# Fitting a helical minibinder to FliS

How can a small protein cover a surface that mixes oily side chains with charged and polar ones? Burying hydrocarbon is favorable, but a polar group that loses its water needs a new partner. This site on the flagellar export chaperone FliS, from Eubacteriales, poses that problem across several helices and a loop. All structures and binding effects here are computed, not measured.

Target sequence: MKIYDEQEIMEMKPQELTALLYTAFLEKLRGAIKALEEGNLIGVNHLLQSCNDILERLGGGINYKAGIIADQLEALYDFCSRKLMEANVKKDKDIMLQVLKIMENISEAWSIAMEKADMEAGIDNKLESYDNYLYYEPANIDISE

Starting 80-residue binder: DSMVVHLIYFLIENLPFLVSQVHDPDNTDSPDAKEYRRLKKEAFKIANNPDSTKKEVRKILKKLEKFFGKVLKKFFKQNQ

Here is the predicted structure of the unmutated complex.
């Protein structure tokens, strides 16, 4: 996972920050599963706490103007957090794998949605000509408005 | 509203996983699987049509949100 400085994070669009948080979550949870397989219970505890911190940031960053979907995502993140707390108490790999599968699916769906929204904006815009694909790197990436 | 279009695609891409968790993945005739296919077809028609009104786009988003919530509640019940 690439390390971003404070200014890069402040300049990210909300959708990009969400995607970054999903990536960070998945790395931490996969690390916790590996730590459990190796018998490193202190590592499991620290990594699952990091996962819950990320879930809290995901929930706190939800745009409440998004309506019903914001409540639904918050409920899903809360479900995952409760499951990871249970997994940590029981040292239960299967519960960790259940949460991993859920969050992998969410992360994939989010990435596909970002890509499709970007494609529609680019396709409908004559100003994004063939030359833009060869010569304009930053403008082709930032679509979140 | 690029955020609204993004949410429509997000819900459409997320739902097959949730439906497969609530029902037998091989059962493509469950009521939820049929409703998903209906909503997906309607959503793509609206999202890909440049003449779609803001009202039409928000209406399909609300349908997707309600369906997502319905399937999600079933998922939570089965996985408590």
């Amino acid at each position: 996972m690439k390390i971003y400085d404070e200014q890069e994070i402040m300049e990210m669009k909300p959708q990009e920050l969400t995607a970054l948080l999903y990536t960070a979550f998945l790395e931490k949870l996969r690390g916790a599963i590996k730590a459990l397989e190796e018998g490193n219970l202190i590592g499991v505890n620290h990594l699952l706490q990091s996962c819950n911190d990320i879930l809290e940031r995901l929930g706190g960053g939800i745009n409440y103007k998004a309506g019903i979907i914001a409540d639904q995502l918050e409920a899903l993140y809360d479900f995952c957090s409760r499951k990871l707390m249970e997994a940590n108490v029981k040292k239960d790999k299967d519960i960790m794998l259940q949460v991993l599968k859920i969050m992998e699916n969410i992360s994939e769906a989010w990435s596909i949605a970002m890509e499709k929204a970007d494609m529609e904006a680019g396709i409908d815009n004559k100003l994004e000509s063939y030359d833009n694909y060869l010569y304009y790197e930053p403008a082709n990436i930032d679509i979140s408005e | 509203d690029s955020m609204v279009v993004h949410l429509i695609y997000f819900l459409i891409e997320n739902l097959p996983f949730l439906v497969s968790q609530v029902h037998d993945p091989d059962n493509t005739d469950s009521p939820d699987a049929k409703e998903y296919r209906r909503l997906k077809k309607e959503a793509f028609k609206i999202a890909n049509n440049p003449d779609s009104t803001k009202k039409e786009v928000r209406k399909i988003l609300k349908k997707l949100e309600k369906f997502f919530g319905k399937v999600l509640k079933k998922f939570f019940k089965q996985n408590q």

The binder meets FliS with helices 1 and 3. Each variant makes one substitution in the template, meaning the best design so far.

## E65A

Problem: Binder E65, in helix 3, rests against target loop residues I68 and I69. It hydrogen-bonds to the I69 backbone and, through its own backbone, to target Q72. Does E65A make a better or a worse binder?

Solution: A worse binder, as predicted by the model. Alanine keeps the I68 contact and Q72 bond but loses I69, as does binder F68. A looser hold on the loop probably explains the cost.

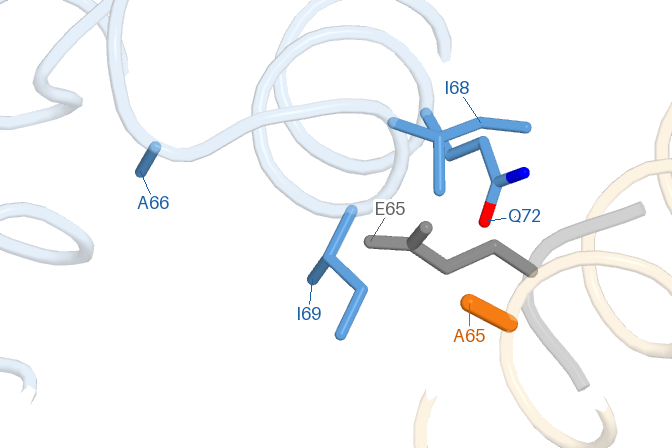
E65A beside target A66, I68, I69 and Q72, with the old side chain gray, the new one orange and target residues blue. Here and below, any dashes link polar atoms that lie close in one sampled model; a bond that most other predictions lack is treated as absent in the text.

## F68I

Problem: Binder F68, in helix 3, lies against target I69 and Q72. Classify binding after F68I as increased, decreased or unchanged.

Solution: Predicted binding is greatly decreased. No reliable bound arrangement emerges, so the new contacts are unknown. The smaller, branched isoleucine may fail to fill the ring's space.

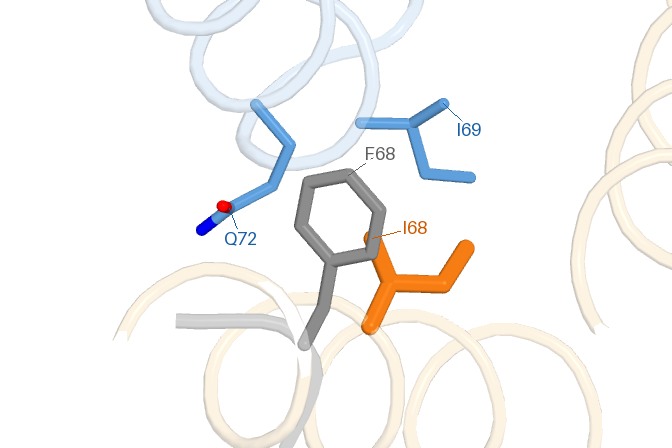
F68I beside target I69 and Q72.

## F17E

Problem: Binder F17, in helix 1, covers target K101, I102 and N105. Does F17E impair binding?

Solution: Yes, modelled binding is severely impaired, and the binder cannot be placed with confidence. Despite the nearby lysine, a charge is probably a poor replacement for a ring covering I102.

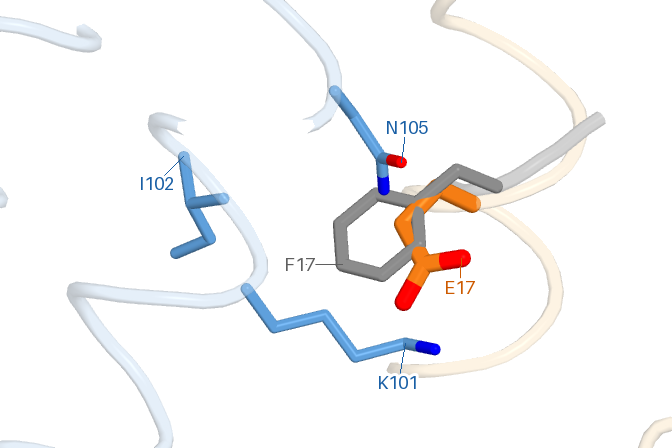
F17E beside target K101, I102 and N105.

## Y9L

Problem: Binder Y9, in helix 1, contacts target A113, K116 and E120, hydrogen-bonding to the last. Determine whether binding rises after Y9L.

Solution: No, it is predicted to fall steeply, leaving the complex's geometry uncertain. Leucine is hydrophobic but has neither ring nor hydroxyl, and both may matter here.

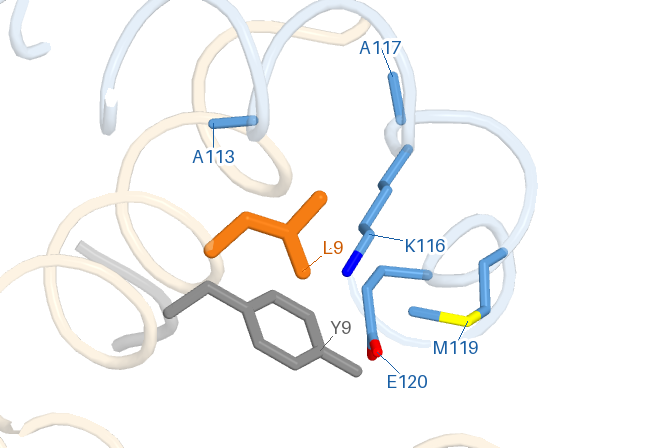
Y9L beside target A113, K116, A117, M119 and E120.

## E65M

Problem: Binder E65 holds target I68, I69 and Q72. Does E65M give better affinity than the template has?

Solution: No, far poorer predicted affinity, with no trustworthy placement. Methionine keeps a long side chain but lacks the carboxylate, suggesting that nonpolar bulk alone does not satisfy this loop.

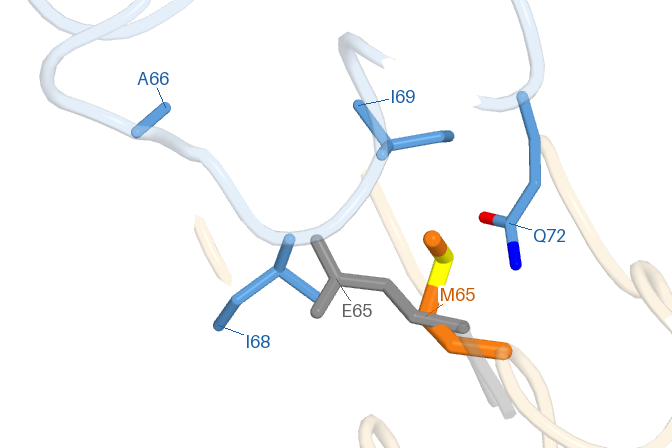
E65M beside target A66, I68, I69 and Q72.

## Y9R

Problem: Binder Y9 spans target A113, K116 and E120. Does Y9R make the association less stable?

Solution: Yes, the computed association is much less stable, and no dependable complex results. Arginine could in principle pair with E120, but its flexibility and the neighboring positive K116 may outweigh that attraction.

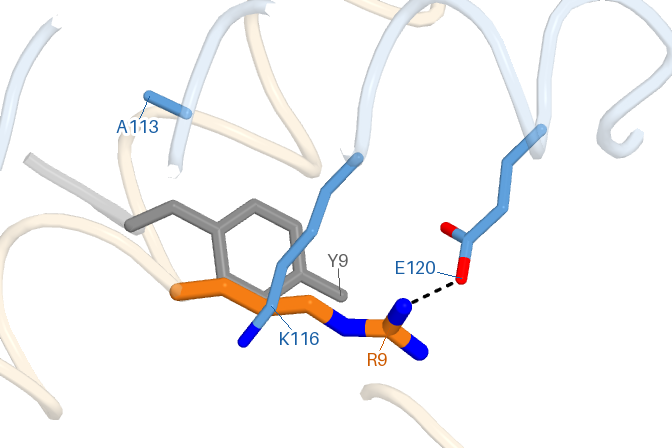
Y9R beside target A113, K116 and E120.

## D24G

Problem: Binder D24 sits in a loop and makes no lasting target contact. Could you assess whether D24G makes a better or a worse binder?

Solution: A better binder in the prediction, so D24G enters the template. Glycine makes no lasting contact either, leaving the gain unexplained by the interface. Its backbone freedom might ease the loop.

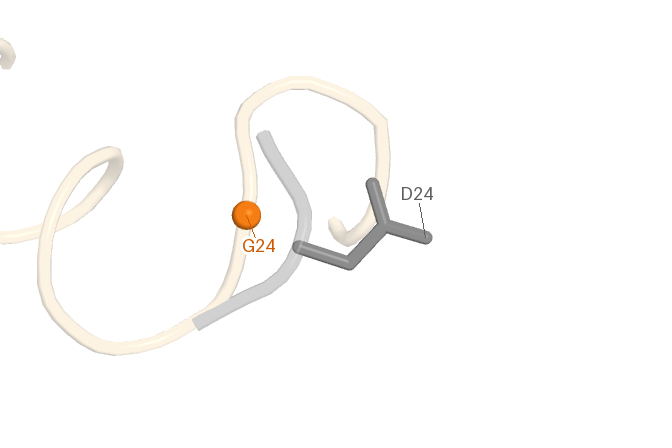
D24G, with no target residue near enough to draw.

## R58W

Problem: Binder R58, in helix 3, has no consistent target partner. Is binding increased, decreased or unchanged by R58W?

Solution: Essentially unchanged in the model. Tryptophan reaches target Y130 and the binder S2 backbone bonds to target D124, while binder E65 loses its bond to target I69. These changes may cancel, and the template keeps R58.

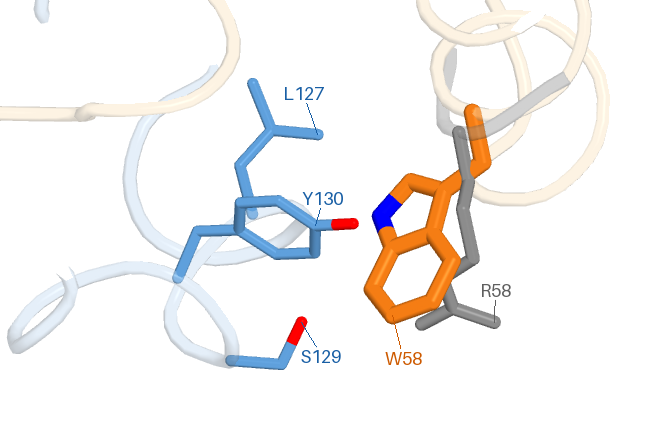
R58W beside target L127, S129 and Y130.

## E65K

Problem: Binder E65 hydrogen-bonds to the backbone of target I69. Does the charge reversal E65K impair binding?

Solution: Yes, predicted binding is badly impaired, with no convincing bound structure. Lysine's ammonium group cannot accept a hydrogen bond, which probably leaves it mismatched to this backbone.

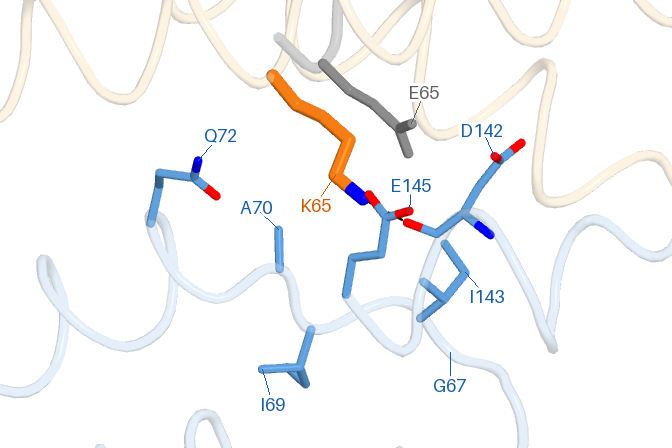
E65K beside target G67, I69, A70, Q72, D142, I143 and E145.

## Y9N

Problem: Binder Y9 lies along target A113 and K116 and bonds to target E120. Determine whether binding rises after Y9N.

Solution: No, computed binding falls. Asparagine retains A113 and K116 but seems too short to reach E120, and binder E65 loses its bond to target I69. The contacts do not explain why it costs less than leucine or arginine.

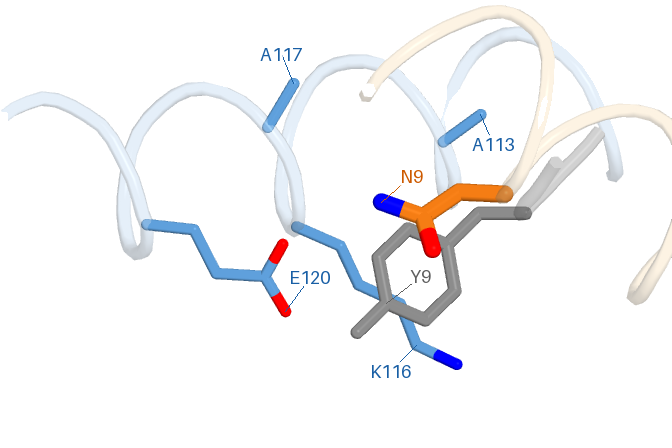
Y9N beside target A113, K116, A117 and E120.

## E65Q

Problem: Binder E65 presents an acidic side chain to target I68 and I69. Does its neutral counterpart, in E65Q, improve on the template's affinity?

Solution: No, expected affinity is far poorer. Glutamine's side chain bonds to the backbone of target A66 instead of I69, and the binder shifts. Binder Y9 loses target E120, and binder E13 loses its salt bridge to target K116. A changed bonding partner on helix 3 apparently disturbs helix 1 too.

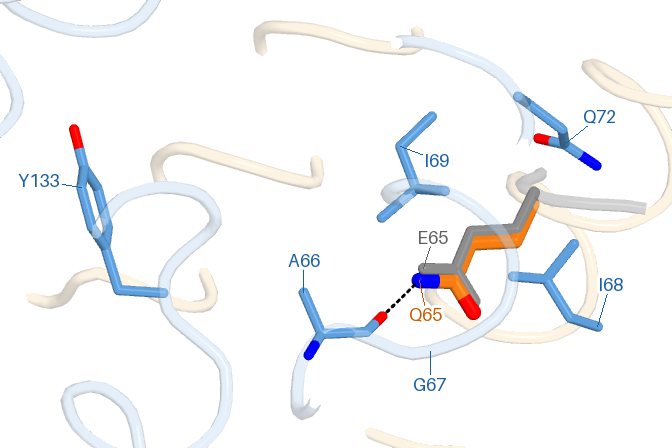
E65Q beside target A66, G67, I68, I69, Q72 and Y133.

## E65D

Problem: Binder E65 touches target I68 and I69, with hydrogen bonds to target I69 and Q72. Does E65D make the association less stable?

Solution: No, it is predicted to become more stable, and D65 joins G24 in the template. Aspartate keeps both isoleucine contacts, although neither hydrogen bond appears in this model. Binder L7 gains target W110, and binder F68 gains target L73. Keeping the charge on a shorter side chain may let both helices settle closer.

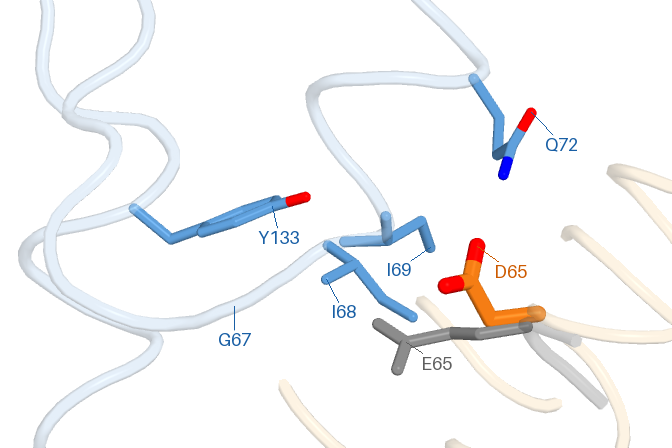
E65D beside target G67, I68, I69, Q72 and Y133.

## N14F

Problem: In the current template, binder N14 in helix 1 only grazes target N105, I106 and A109. Does N14F make a better or a worse binder?

Solution: A better binder by prediction, and N14F is carried forward. The ring nestles against target L76, N105 and I106, plausibly filling a largely hydrophobic space. Binder M3, Y9 and L72 also gain contacts with target P14, A117 and L76, respectively.

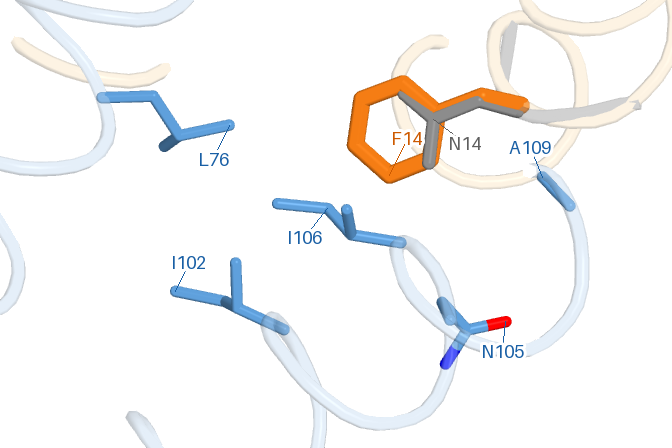
N14F beside target L76, I102, N105, I106 and A109.

## K62V

Problem: Binder K62, in helix 3, leans on target I68. Classify binding after K62V as increased, decreased or unchanged.

Solution: Predicted binding is about unchanged. Valine only brushes I68, suggesting that this contact contributes little. The template keeps K62.

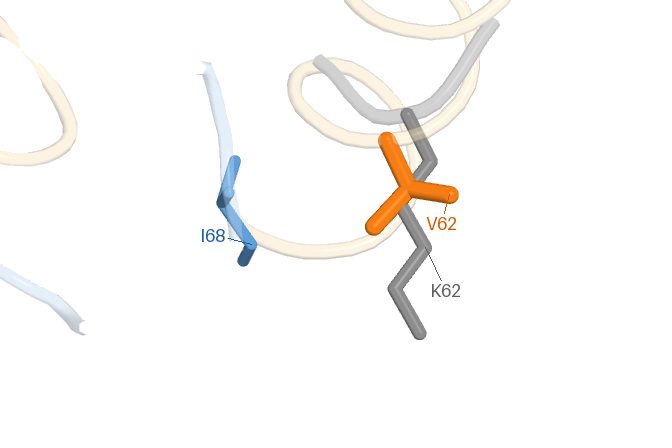
K62V beside target I68.

## G69N

Problem: Binder G69, in helix 3, scarcely meets target Q72. Does G69N impair binding?

Solution: No, modelled binding stays about the same. Asparagine rests against Q72, but binder L72 loses target L76, possibly an even trade. The template keeps G69.

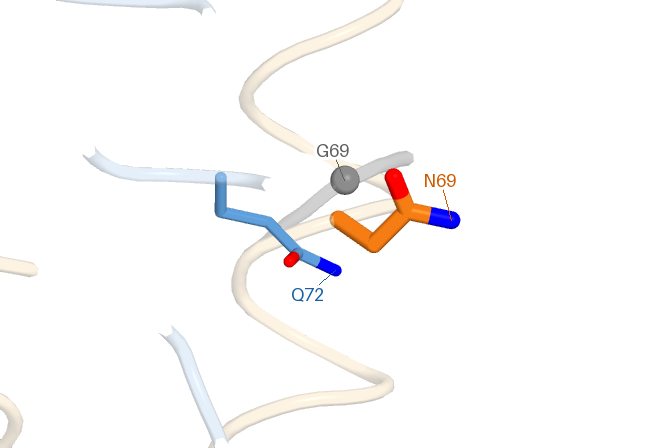
G69N beside target Q72.

## R58Q

Problem: Binder R58 makes no persistent contact with FliS. Determine whether binding rises after R58Q.

Solution: No, it stays roughly flat in the prediction. The binder shifts and glutamine just skims target I68. As with tryptophan, the result suggests a tolerant position, and R58 stays.

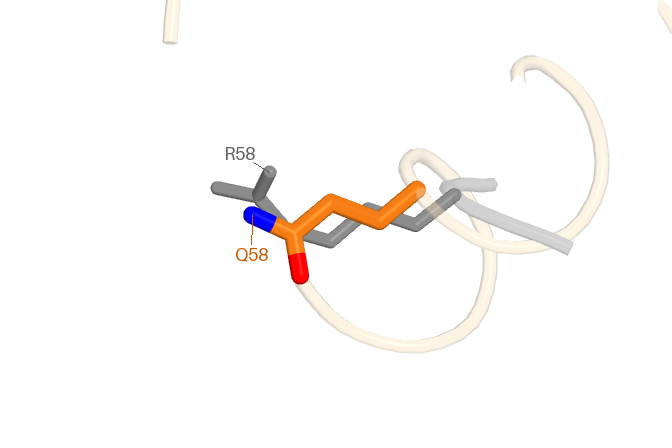
R58Q, with no target residue near enough to draw.

## Y9W

Problem: Binder Y9 now contacts target A113, K116, A117 and E120, hydrogen-bonding to E120. Does Y9W give better affinity than the template has?

Solution: No, about equal predicted affinity, so Y9 stays. Tryptophan keeps the hydrogen bond and all these partners except A117, which binder V5 picks up. Unlike leucine, arginine or asparagine, it combines an aromatic ring with a hydrogen-bond donor, probably the feature this position needs.

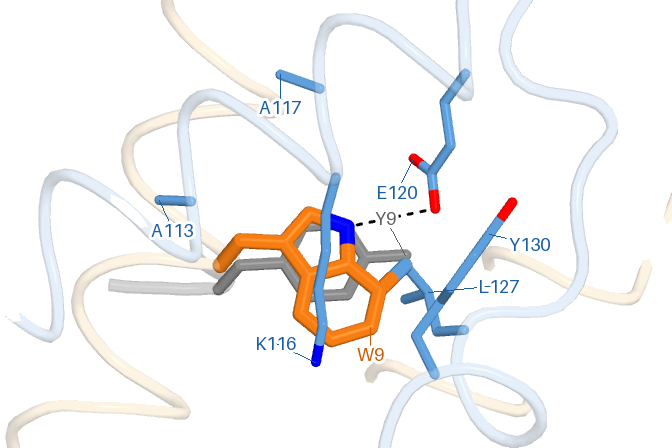
Y9W beside target A113, K116, A117, E120, L127 and Y130.

## S2V

Problem: Binder S2, at the start of helix 1, lightly touches target Q15. Does S2V make the association less stable?

Solution: No, computed stability is about the same, and S2 stays. Valine grazes target L127 and Y130, and binder L7 gains target Y133. Binder M3 loses target P14, and both M3 and binder H6 lose target Q15, so one set of edge contacts seems to replace another.

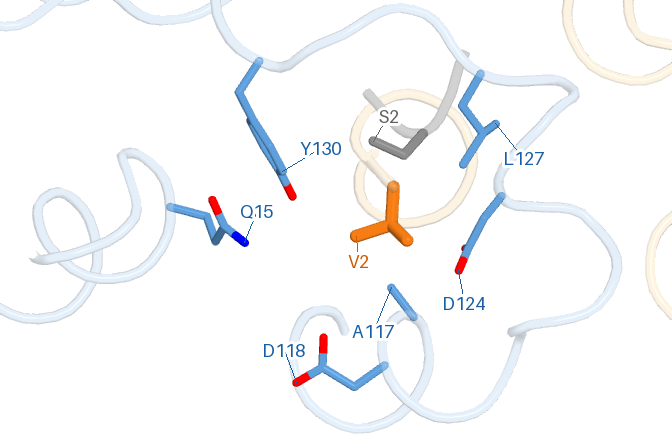
S2V beside target Q15, A117, D118, D124, L127 and Y130.

## D24G, E65D and N14F together

The best design carries these three substitutions. It ranks far above the start in predicted binding, and its interface is modelled with confidence.

Final sequence: DSMVVHLIYFLIEFLPFLVSQVHGPDNTDSPDAKEYRRLKKEAFKIANNPDSTKKEVRKILKKLDKFFGKVLKKFFKQNQ

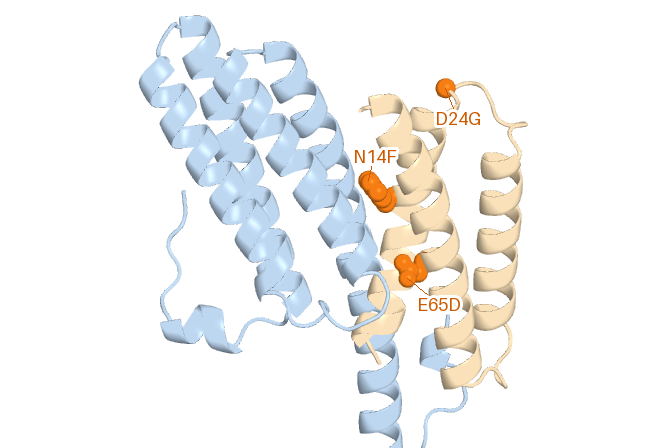
The final complex, with FliS pale blue, the binder pale orange and the substituted positions D24G, E65D and N14F as orange spheres.

## What FliS wants from a binder

The predictions favor an aromatic face on binder helix 1, where F10, F14 and F17 together cover target L73, L76, I102, I106 and W110. On helix 3, binder F68 meets target I69, Q72 and L73, while binder L72, F75 and F76 extend the packing over target L76 and F79. Of these binder positions, only 14, 17 and 68 are tested by substitution, and each favors phenylalanine over the one alternative.

Polar positions appear to need a close chemical match. Binder position 9 favors tyrosine or tryptophan, a ring that can donate a hydrogen bond to target E120. Position 65 favors an acid, preferably aspartate, which does bond to the target I69 backbone in the final model. Away from the interface, glycine is favored over aspartate at binder position 24.

The predictions argue against neutral or positive residues at binder position 65, nonaromatic residues at 9, and trading the rings at 17 and 68 for an acid and a smaller branched side chain, respectively. The substitutions tried at binder positions 2, 58, 62 and 69 rearrange contacts with little predicted effect, so a new contact alone does not promise a better design.